# Substitutions in a minibinder against an HxlR family regulator

The starting design is a 64-residue minibinder that lays two helices against a mostly helical patch of its target, an HxlR family DNA-binding transcriptional regulator from Actinomycetes.

Target: MSTAAAGPAVGDPGARPVVASTPGERTVVTGRQREECPVTAVLRRVGDKWSPAVLRLLGERPHGYNELDRAIEGISRRVLTRTLRALEAEGYVRRAALGAPPARVEYSLTDQGASLRELLFVLGQWAIAHRPGPVLEAETTSD

Starting binder: PSPEEEFLSWYKEVKGDFEDLFEAIRKEPDSELTRRAYKAASQLFEIFEEASAREYYNNFVKNQ

This is the structural model for those sequences.
């Protein structure tokens, strides 16, 4: 799935890989900017850029679709649905219908999904510890 | 470019990003967090490799 992680990579070579979806508010045009952080570059390539947020939320507890939509700022419903489908197809997320009709749909991590989330967590911690801190200069606070 | 060529090109790009990640980790001083990061990156790379191999097999080897 990661290869066709968005399938789009096959059909639109430029739109997807870099910042396919949101031509980078933060992806800058200032080119060799540094892809900032190699962790982020890898995460963009391995899955949808929203996959880490979904995995993190589901690692805390199961969520319904509307809860995920509200918890992830900036994600559209279409992208959220695509992301969940991809994660489910790869075996990281499980979807279940709960309760009596109309049943409520709930998403949770599989064991593989929990393992993947842990890997991303460790890499995130490392990236934070090793990026230039704003206290020195990096962010100068203005975002 | 054929679908197979596009897949292989994509694969090389992603592998390059992993190589950059490993290089960045290797440049840091030894520490517990950096050792954990190396293991995590290695495991993530294995996941990428297995998924890529499966996709390649299913699309370009099995049944044509």
């Amino acid at each position: 799935m990661s290869t066709a992680a968005a399938g789009p990579a096959v059909g639109d070579p430029g739109a997807r890989p870099v910042v396919a979806s949101t031509p980078g508010e933060r992806t800058v045009v200032t080119g060799r900017q540094r892809e900032e952080c190699p962790v982020t570059a890898v995460l963009r390539r391995v899955g949808d850029k929203w996959s880490p947020a979904v995995l993190r939320l589901l690692g805390e507890r199961p969520h319904g679709y509307n809860e995920l939509d509200r918890a992830i700022e900036g994600i559209s419903r279409r992208v959220l649905t695509r992301t969940l489908r991809a994660l489910e197809a790869e075996g990281y997320v499980r979807r279940a219908a709960l309760g009596a009709p109309p049943a409520r749909v709930e998403y949770s991590l599989t064991d593989q999904g929990a393992s993947l989330r842990e890997l991303l967590f460790v890499l995130g911690q490392w990236a934070i510890a090793h990026r230039p801190g704003p206290v020195l200069e990096a962010e100068t606070t203005s975002d | 470019p054929s679908p197979e060529e596009e897949f292989l090109s994509w694969y090389k790009e992603v592998k390059g990003d992993f190589e950059d990640l490993f290089e960045a980790i290797r440049k840091e001083p030894d520490s517990e967090l950096t050792r954990r990061a190396y293991k995590a990156a290695s495991q993530l790379f294995e996941i990428f490799e297995e998924a890529s191999a499966r996709e390649y097999y299913n699309n370009f080897v099995k049944n044509q």

Binder helix 1 covers target P38, V39 and V42 and forms salt bridges with target R45. The connecting loop reaches target W126 and H130, while helix 2 runs along target L119, V122, L123 and W126. All structures and binding effects here are computed predictions, not experimental findings.

Each variant is made from the best design so far, called the reference. Substitutions are always in the binder.

## F to I at position 18, L to W at 21, A to L at 24, T to I at 34

Binder F18, L21 and A24 together cover target P38, V39 and V42, while T34 hydrogen-bonds to target W126. Consider this combination, which is predicted to worsen binding greatly. No reliable pose emerges, so any explanation is inference: tryptophan may crowd the patch, and isoleucine's side chain cannot hydrogen-bond.

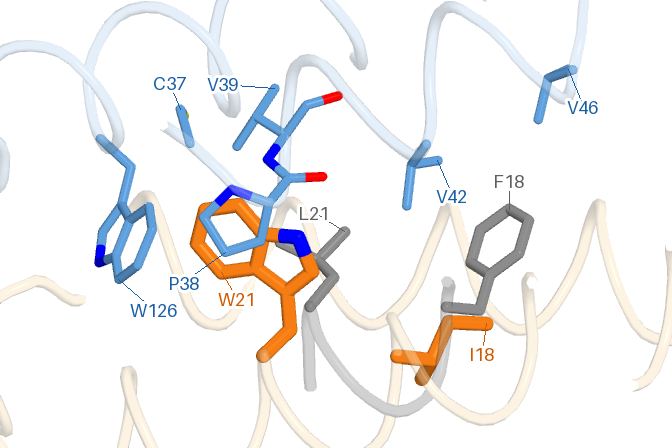
Binder L to W at 21 and F to I at 18, overlaid on the reference pose near target P38, V39 and V42, with old side chains gray, new ones orange and target residues blue. Throughout, dashed lines are the polar contacts of just the one model drawn; a bond that most other predictions lack is treated as absent in the text.

## F to L at position 7, A to F at 24, L to F at 33, A to S at 41

Binder A24 rests on target P38, and L33 on target Q125 and W126. Binder A41 grazes target L123, while F7 has no lasting contact. In this variant, predicted binding is much weaker than in the reference. Its placement is uncertain, but the new rings may be too bulky.

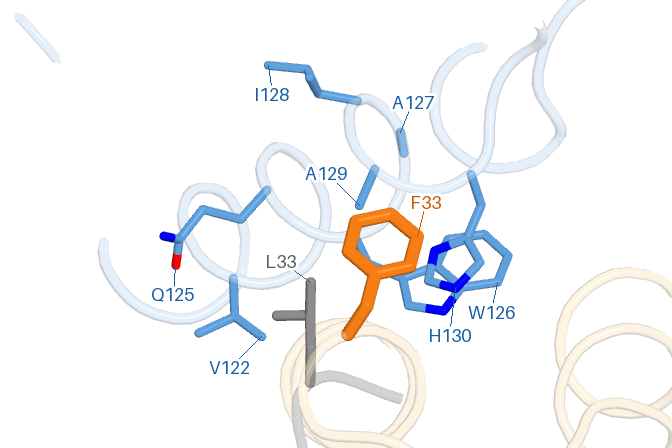
Binder L to F at 33, overlaid near target Q125 and W126.

## F to S at position 7, D to K at 17, L to M at 21, A to F at 24

Binder D17 pairs with target R45, L21 and A24 share target P38, and F7 lies off the interface. For this binder, modelled association is strongly disfavored relative to the reference. There is no dependable pose, though lysine plausibly turns attraction to the arginine into repulsion.

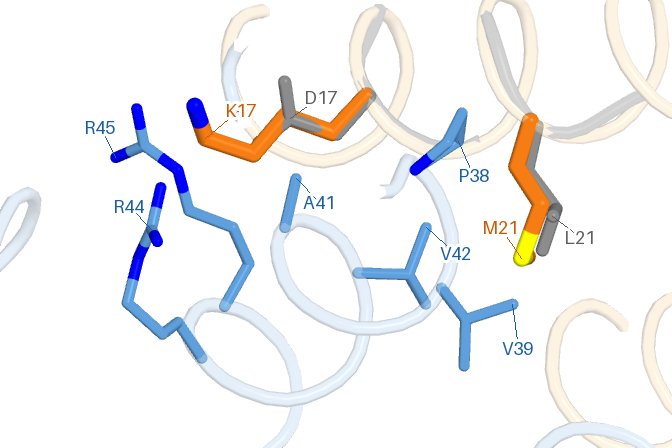
Binder D to K at 17 and L to M at 21, overlaid near target P38, V42 and R45.

## F to L at position 18, I to S at 25, A to E at 41, A to S at 51

Binder F18 meets target V42 and I25 meets target W126. Binder A41 skims target L123, and A51 has no steady partner. The prediction places these substitutions far below the reference, with the pose unresolved. Less hydrophobic cover and a charge beside leucine could both hurt.

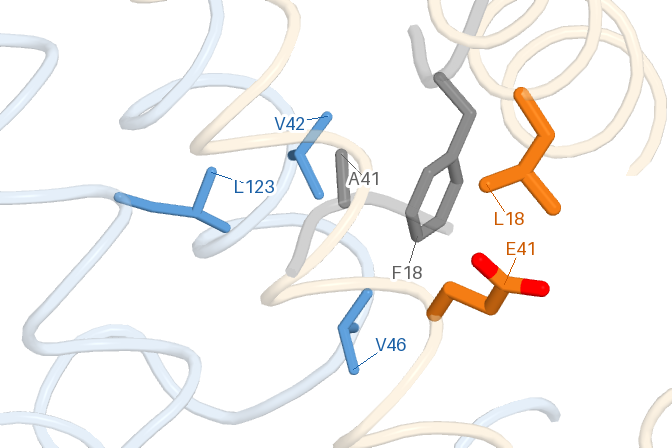
Binder F to L at 18 and A to E at 41, overlaid near target V42, V46 and L123.

## I to W at position 25, R to S at 36, S to Y at 52, E to D at 55

Binder I25 and R36 lean on target W126 and V122 respectively; S52 and E55 lack stable contacts. Consider this set, which sharply worsens predicted binding. The complex is poorly defined, perhaps because another tryptophan cannot fit beside target W126.

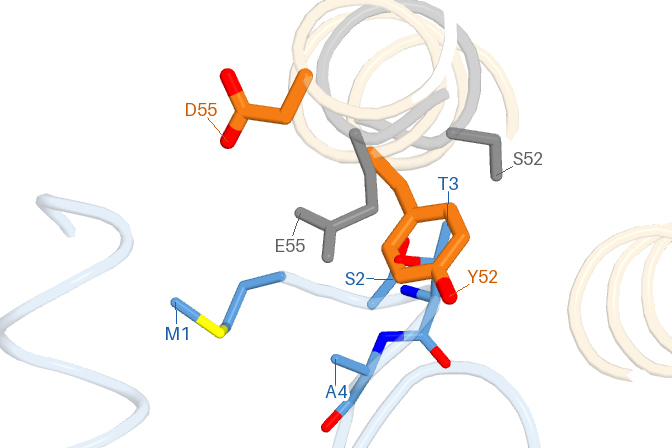
Binder E to D at 55 and S to Y at 52, overlaid near target S2 and T3.

## E to Q at position 28, T to D at 34, R to K at 36, N to E at 58

Binder E28 lies against target W126 and H130, T34 hydrogen-bonds to target W126, and R36 rests on target V122. Binder N58 has no regular partner. In this variant, predicted binding is stronger than in the reference, so all four substitutions carry forward.

The pose shifts. Binder Q28 keeps the packing and adds a hydrogen bond to target H130, while D34 preserves the one to target W126. Binder K36 only brushes target V122, and D17 gains packing on target V42. Glutamine can both donate and accept hydrogen bonds, which may suit histidine, although no single substitution can be credited.

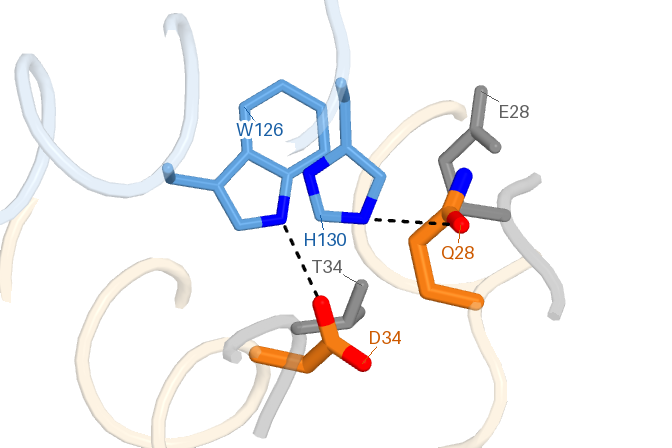
Binder E to Q at 28 and T to D at 34, beside target W126 and H130.

## W to E at position 10, D to Y at 17, L to I at 21, A to L at 40

In the new reference, binder W10 touches target R16, D17 pairs with target R45, and L21 covers the patch around target V39. Binder A40 nestles among target L119, V122 and L123. With these substitutions, computed association is heavily disfavored and no clear pose forms. Tyrosine gives up the salt bridge's charge, and leucine may overfill alanine's space.

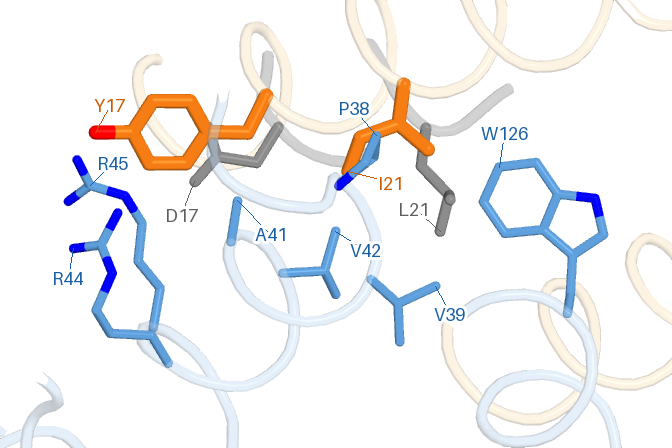
Binder L to I at 21 and D to Y at 17, overlaid near target V39, V42 and R45.

## V to A at position 14, F to P at 18, K to F at 36, I to M at 47

Binder V14 and F18 contact target R45 and V42 respectively. Binder K36 grazes target V122, as I47 does target Y92, L116 and L119. Modelling puts this variant well below the reference, without a trustworthy pose. Proline probably disturbs helix 1 as well as removing an aromatic contact.

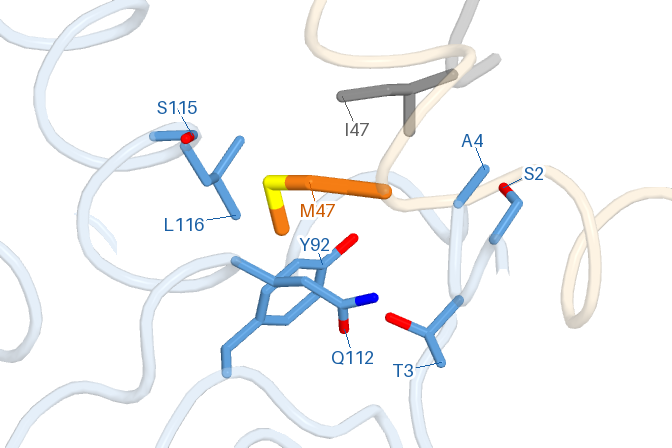
Binder I to M at 47, overlaid near target Y92 and L116.

## D to N at position 17, A to G at 24, A to E at 37, L to I at 44

Binder D17 pairs with target R45, A24 meets target P38, and A37 meets target W126. Binder L44 lightly touches a hydrophobic cluster including target L43 and L119. Consider these changes, which are expected to weaken binding severely. The geometry is unsettled, but neutralizing position 17 and pressing glutamate against tryptophan are plausible costs.

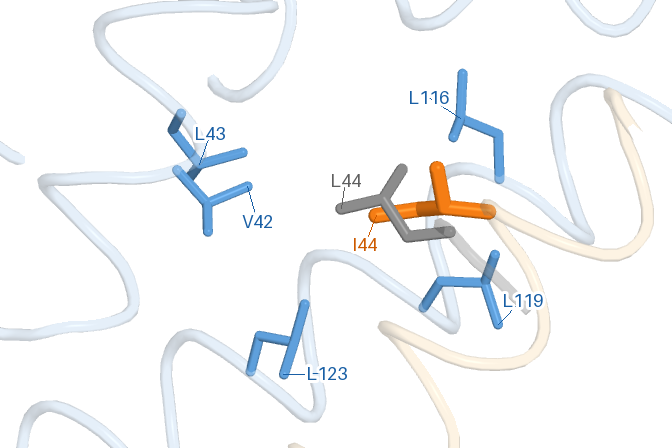
Binder L to I at 44, overlaid near target L43, L116 and L119.

## L to F at position 33, A to P at 37, A to M at 41, I to L at 47

Binder L33 and A37 both contact target W126, while binder A41 and I47 skim nearby target leucines. In this variant, the modelled interaction is far weaker than in the reference, with no convincing placement. Proline may distort helix 2 just where it meets the tryptophan.

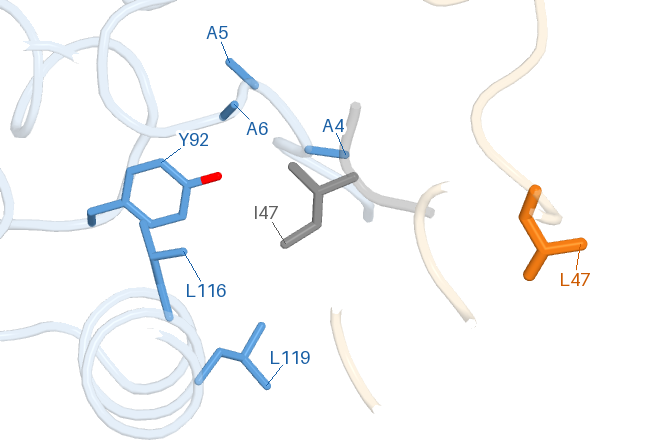
Binder I to L at 47, overlaid near target Y92, L116 and L119.

## W to F at position 10, A to M at 24, I to L at 47, E to Q at 50

Binder W10 rests on target R16 and A24 on target P38. Binder I47 grazes target Y92, L116 and L119, and E50 hydrogen-bonds to target S2. For this binder, predicted association is strongly disfavored relative to the reference.

In a shifted pose, binder F10 meets target R45 and M24 meets target W126, while L47 keeps the same light contacts. Binder Q50 loses the hydrogen bond, and D17 no longer packs against target V42. Extra bulk at position 24 may displace helix 1, which would fit the earlier leucine and phenylalanine variants.

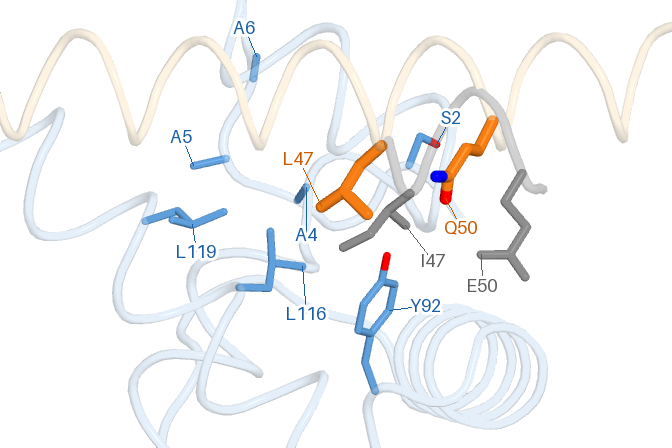
Binder I to L at 47 and E to Q at 50, beside target S2, Y92, L116 and L119.

## D to E at position 17, L to Q at 33, K to I at 36, A to G at 51

Binder D17 engages target A41, V42 and R45, and L33 covers target Q125 and W126. Binder K36 brushes target V122, and A51 now touches target A5. The calculation ranks this set far below the reference and leaves its position unclear. Glutamate keeps the charge but may be too long, while glutamine may cover the tryptophan less well.

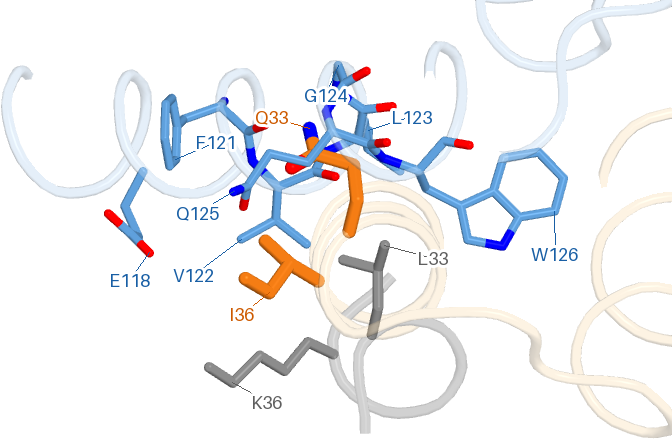
Binder L to Q at 33 and K to I at 36, overlaid near target V122, Q125 and W126.

## E to S at position 6, S to Q at 9, D to N at 20, F to W at 48

Binder F48 sits on target V46, E6 just reaches target R16, and S9 and D20 make no consistent contact. Consider this group, which improves predicted binding and becomes the reference.

The pose moves, with binder W48 still on target V46 and N20 lightly touching target P38. Binder S6 and Q9 have no steady partners. The larger ring may cover the valine better, but the contacts change too little to explain the gain clearly.

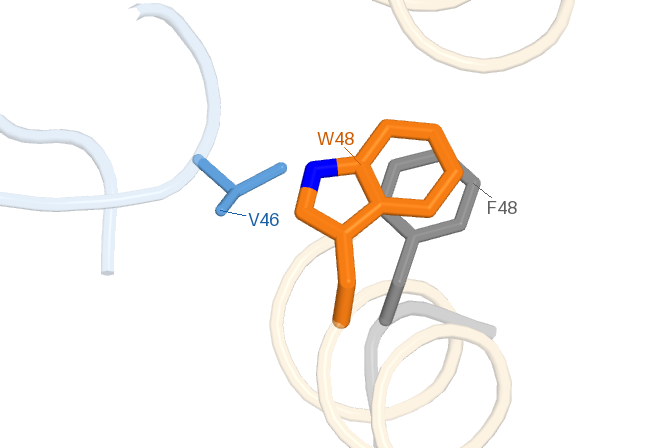
Binder F to W at 48, beside target V46.

## A to E at position 41, Q to H at 43, L to F at 44, I to K at 47

Binder Q43 lies on target L119, while binder A41, L44 and I47 loosely face the surface around target L116, L119 and L123. In this variant, computed binding is much weaker than in the reference, and the pose is indeterminate. Charged groups probably pay a penalty for shedding water against these leucines.

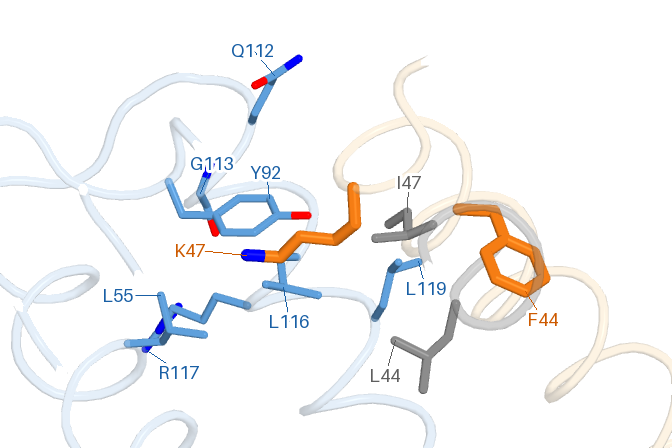
Binder L to F at 44 and I to K at 47, overlaid near target Y92, L116 and L119.

## D to A at position 17, D to S at 34, I to E at 47, W to L at 48

Binder D17, D34 and W48 engage target R45, W126 and V46 respectively, and I47 skims target Y92, L116 and L119. For this binder, expected association is greatly disfavored, with no reliable arrangement. Losing a salt bridge, removing a ring and charging a hydrophobic position could all contribute.

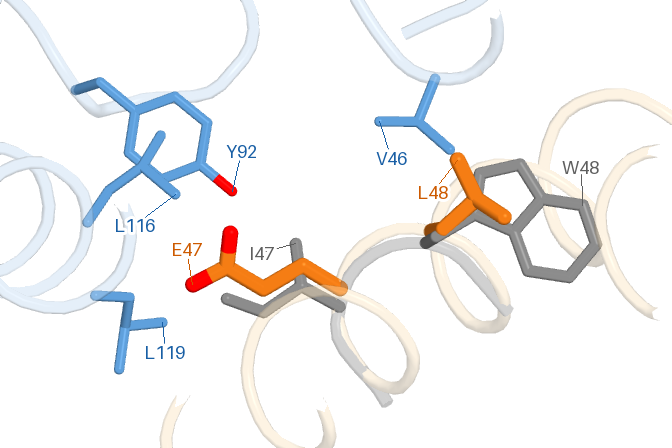
Binder I to E at 47 and W to L at 48, overlaid near target V46, Y92 and L116.

## D to E at position 34, A to N at 41, Q to R at 43, A to E at 51

Binder D34 hydrogen-bonds to target W126 and Q43 contacts target L119. Binder A41 grazes target L123, and A51 has no stable contact in this reference. The prediction places this variant far lower and yields no firm pose. The longer acid may misalign the hydrogen bond, and larger polar groups may suit the leucines poorly.

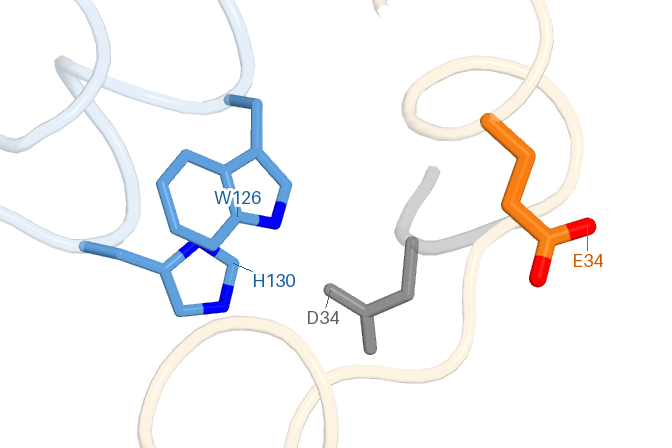
Binder D to E at 34, overlaid near target W126 and H130.

## The resulting design and what the target wants

The best design has a confidently modelled interface and is predicted to bind far better than the start. It combines the substitutions that give binder Q28, D34, K36 and E58 with those that give S6, Q9, N20 and W48.

Final binder: PSPEESFLQWYKEVKGDFENLFEAIRKQPDSELDRKAYKAASQLFEIWEEASAREYYENFVKNQ

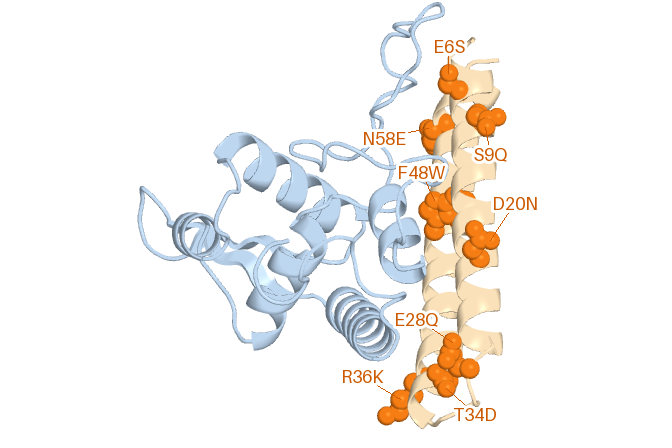
The whole final complex, with the target pale blue, the binder pale orange and side chains that differ from the start as orange spheres.

Because substitutions come in groups, preferences at single positions are inferred. On binder helix 1, the predictions favor acidic E13 and D17 alongside V14 at target R45. They also favor hydrophobic F18 and L21, with a small A24, across target P38, V39, V42 and V46.

Around target W126, the favored binder supplies nonpolar I25, L33 and A37 and a hydrogen bond from D34, while the amide Q28 bonds to target H130. Farther along helix 2, it keeps a compact A40 and an uncharged Q43 against target L119, and an aromatic W48 on target V46.

The predictions argue against proline within the binder's helices, replacing D17, extra bulk at positions 24, 37 or 40, and charges at positions 41 or 47, which face the target's leucines.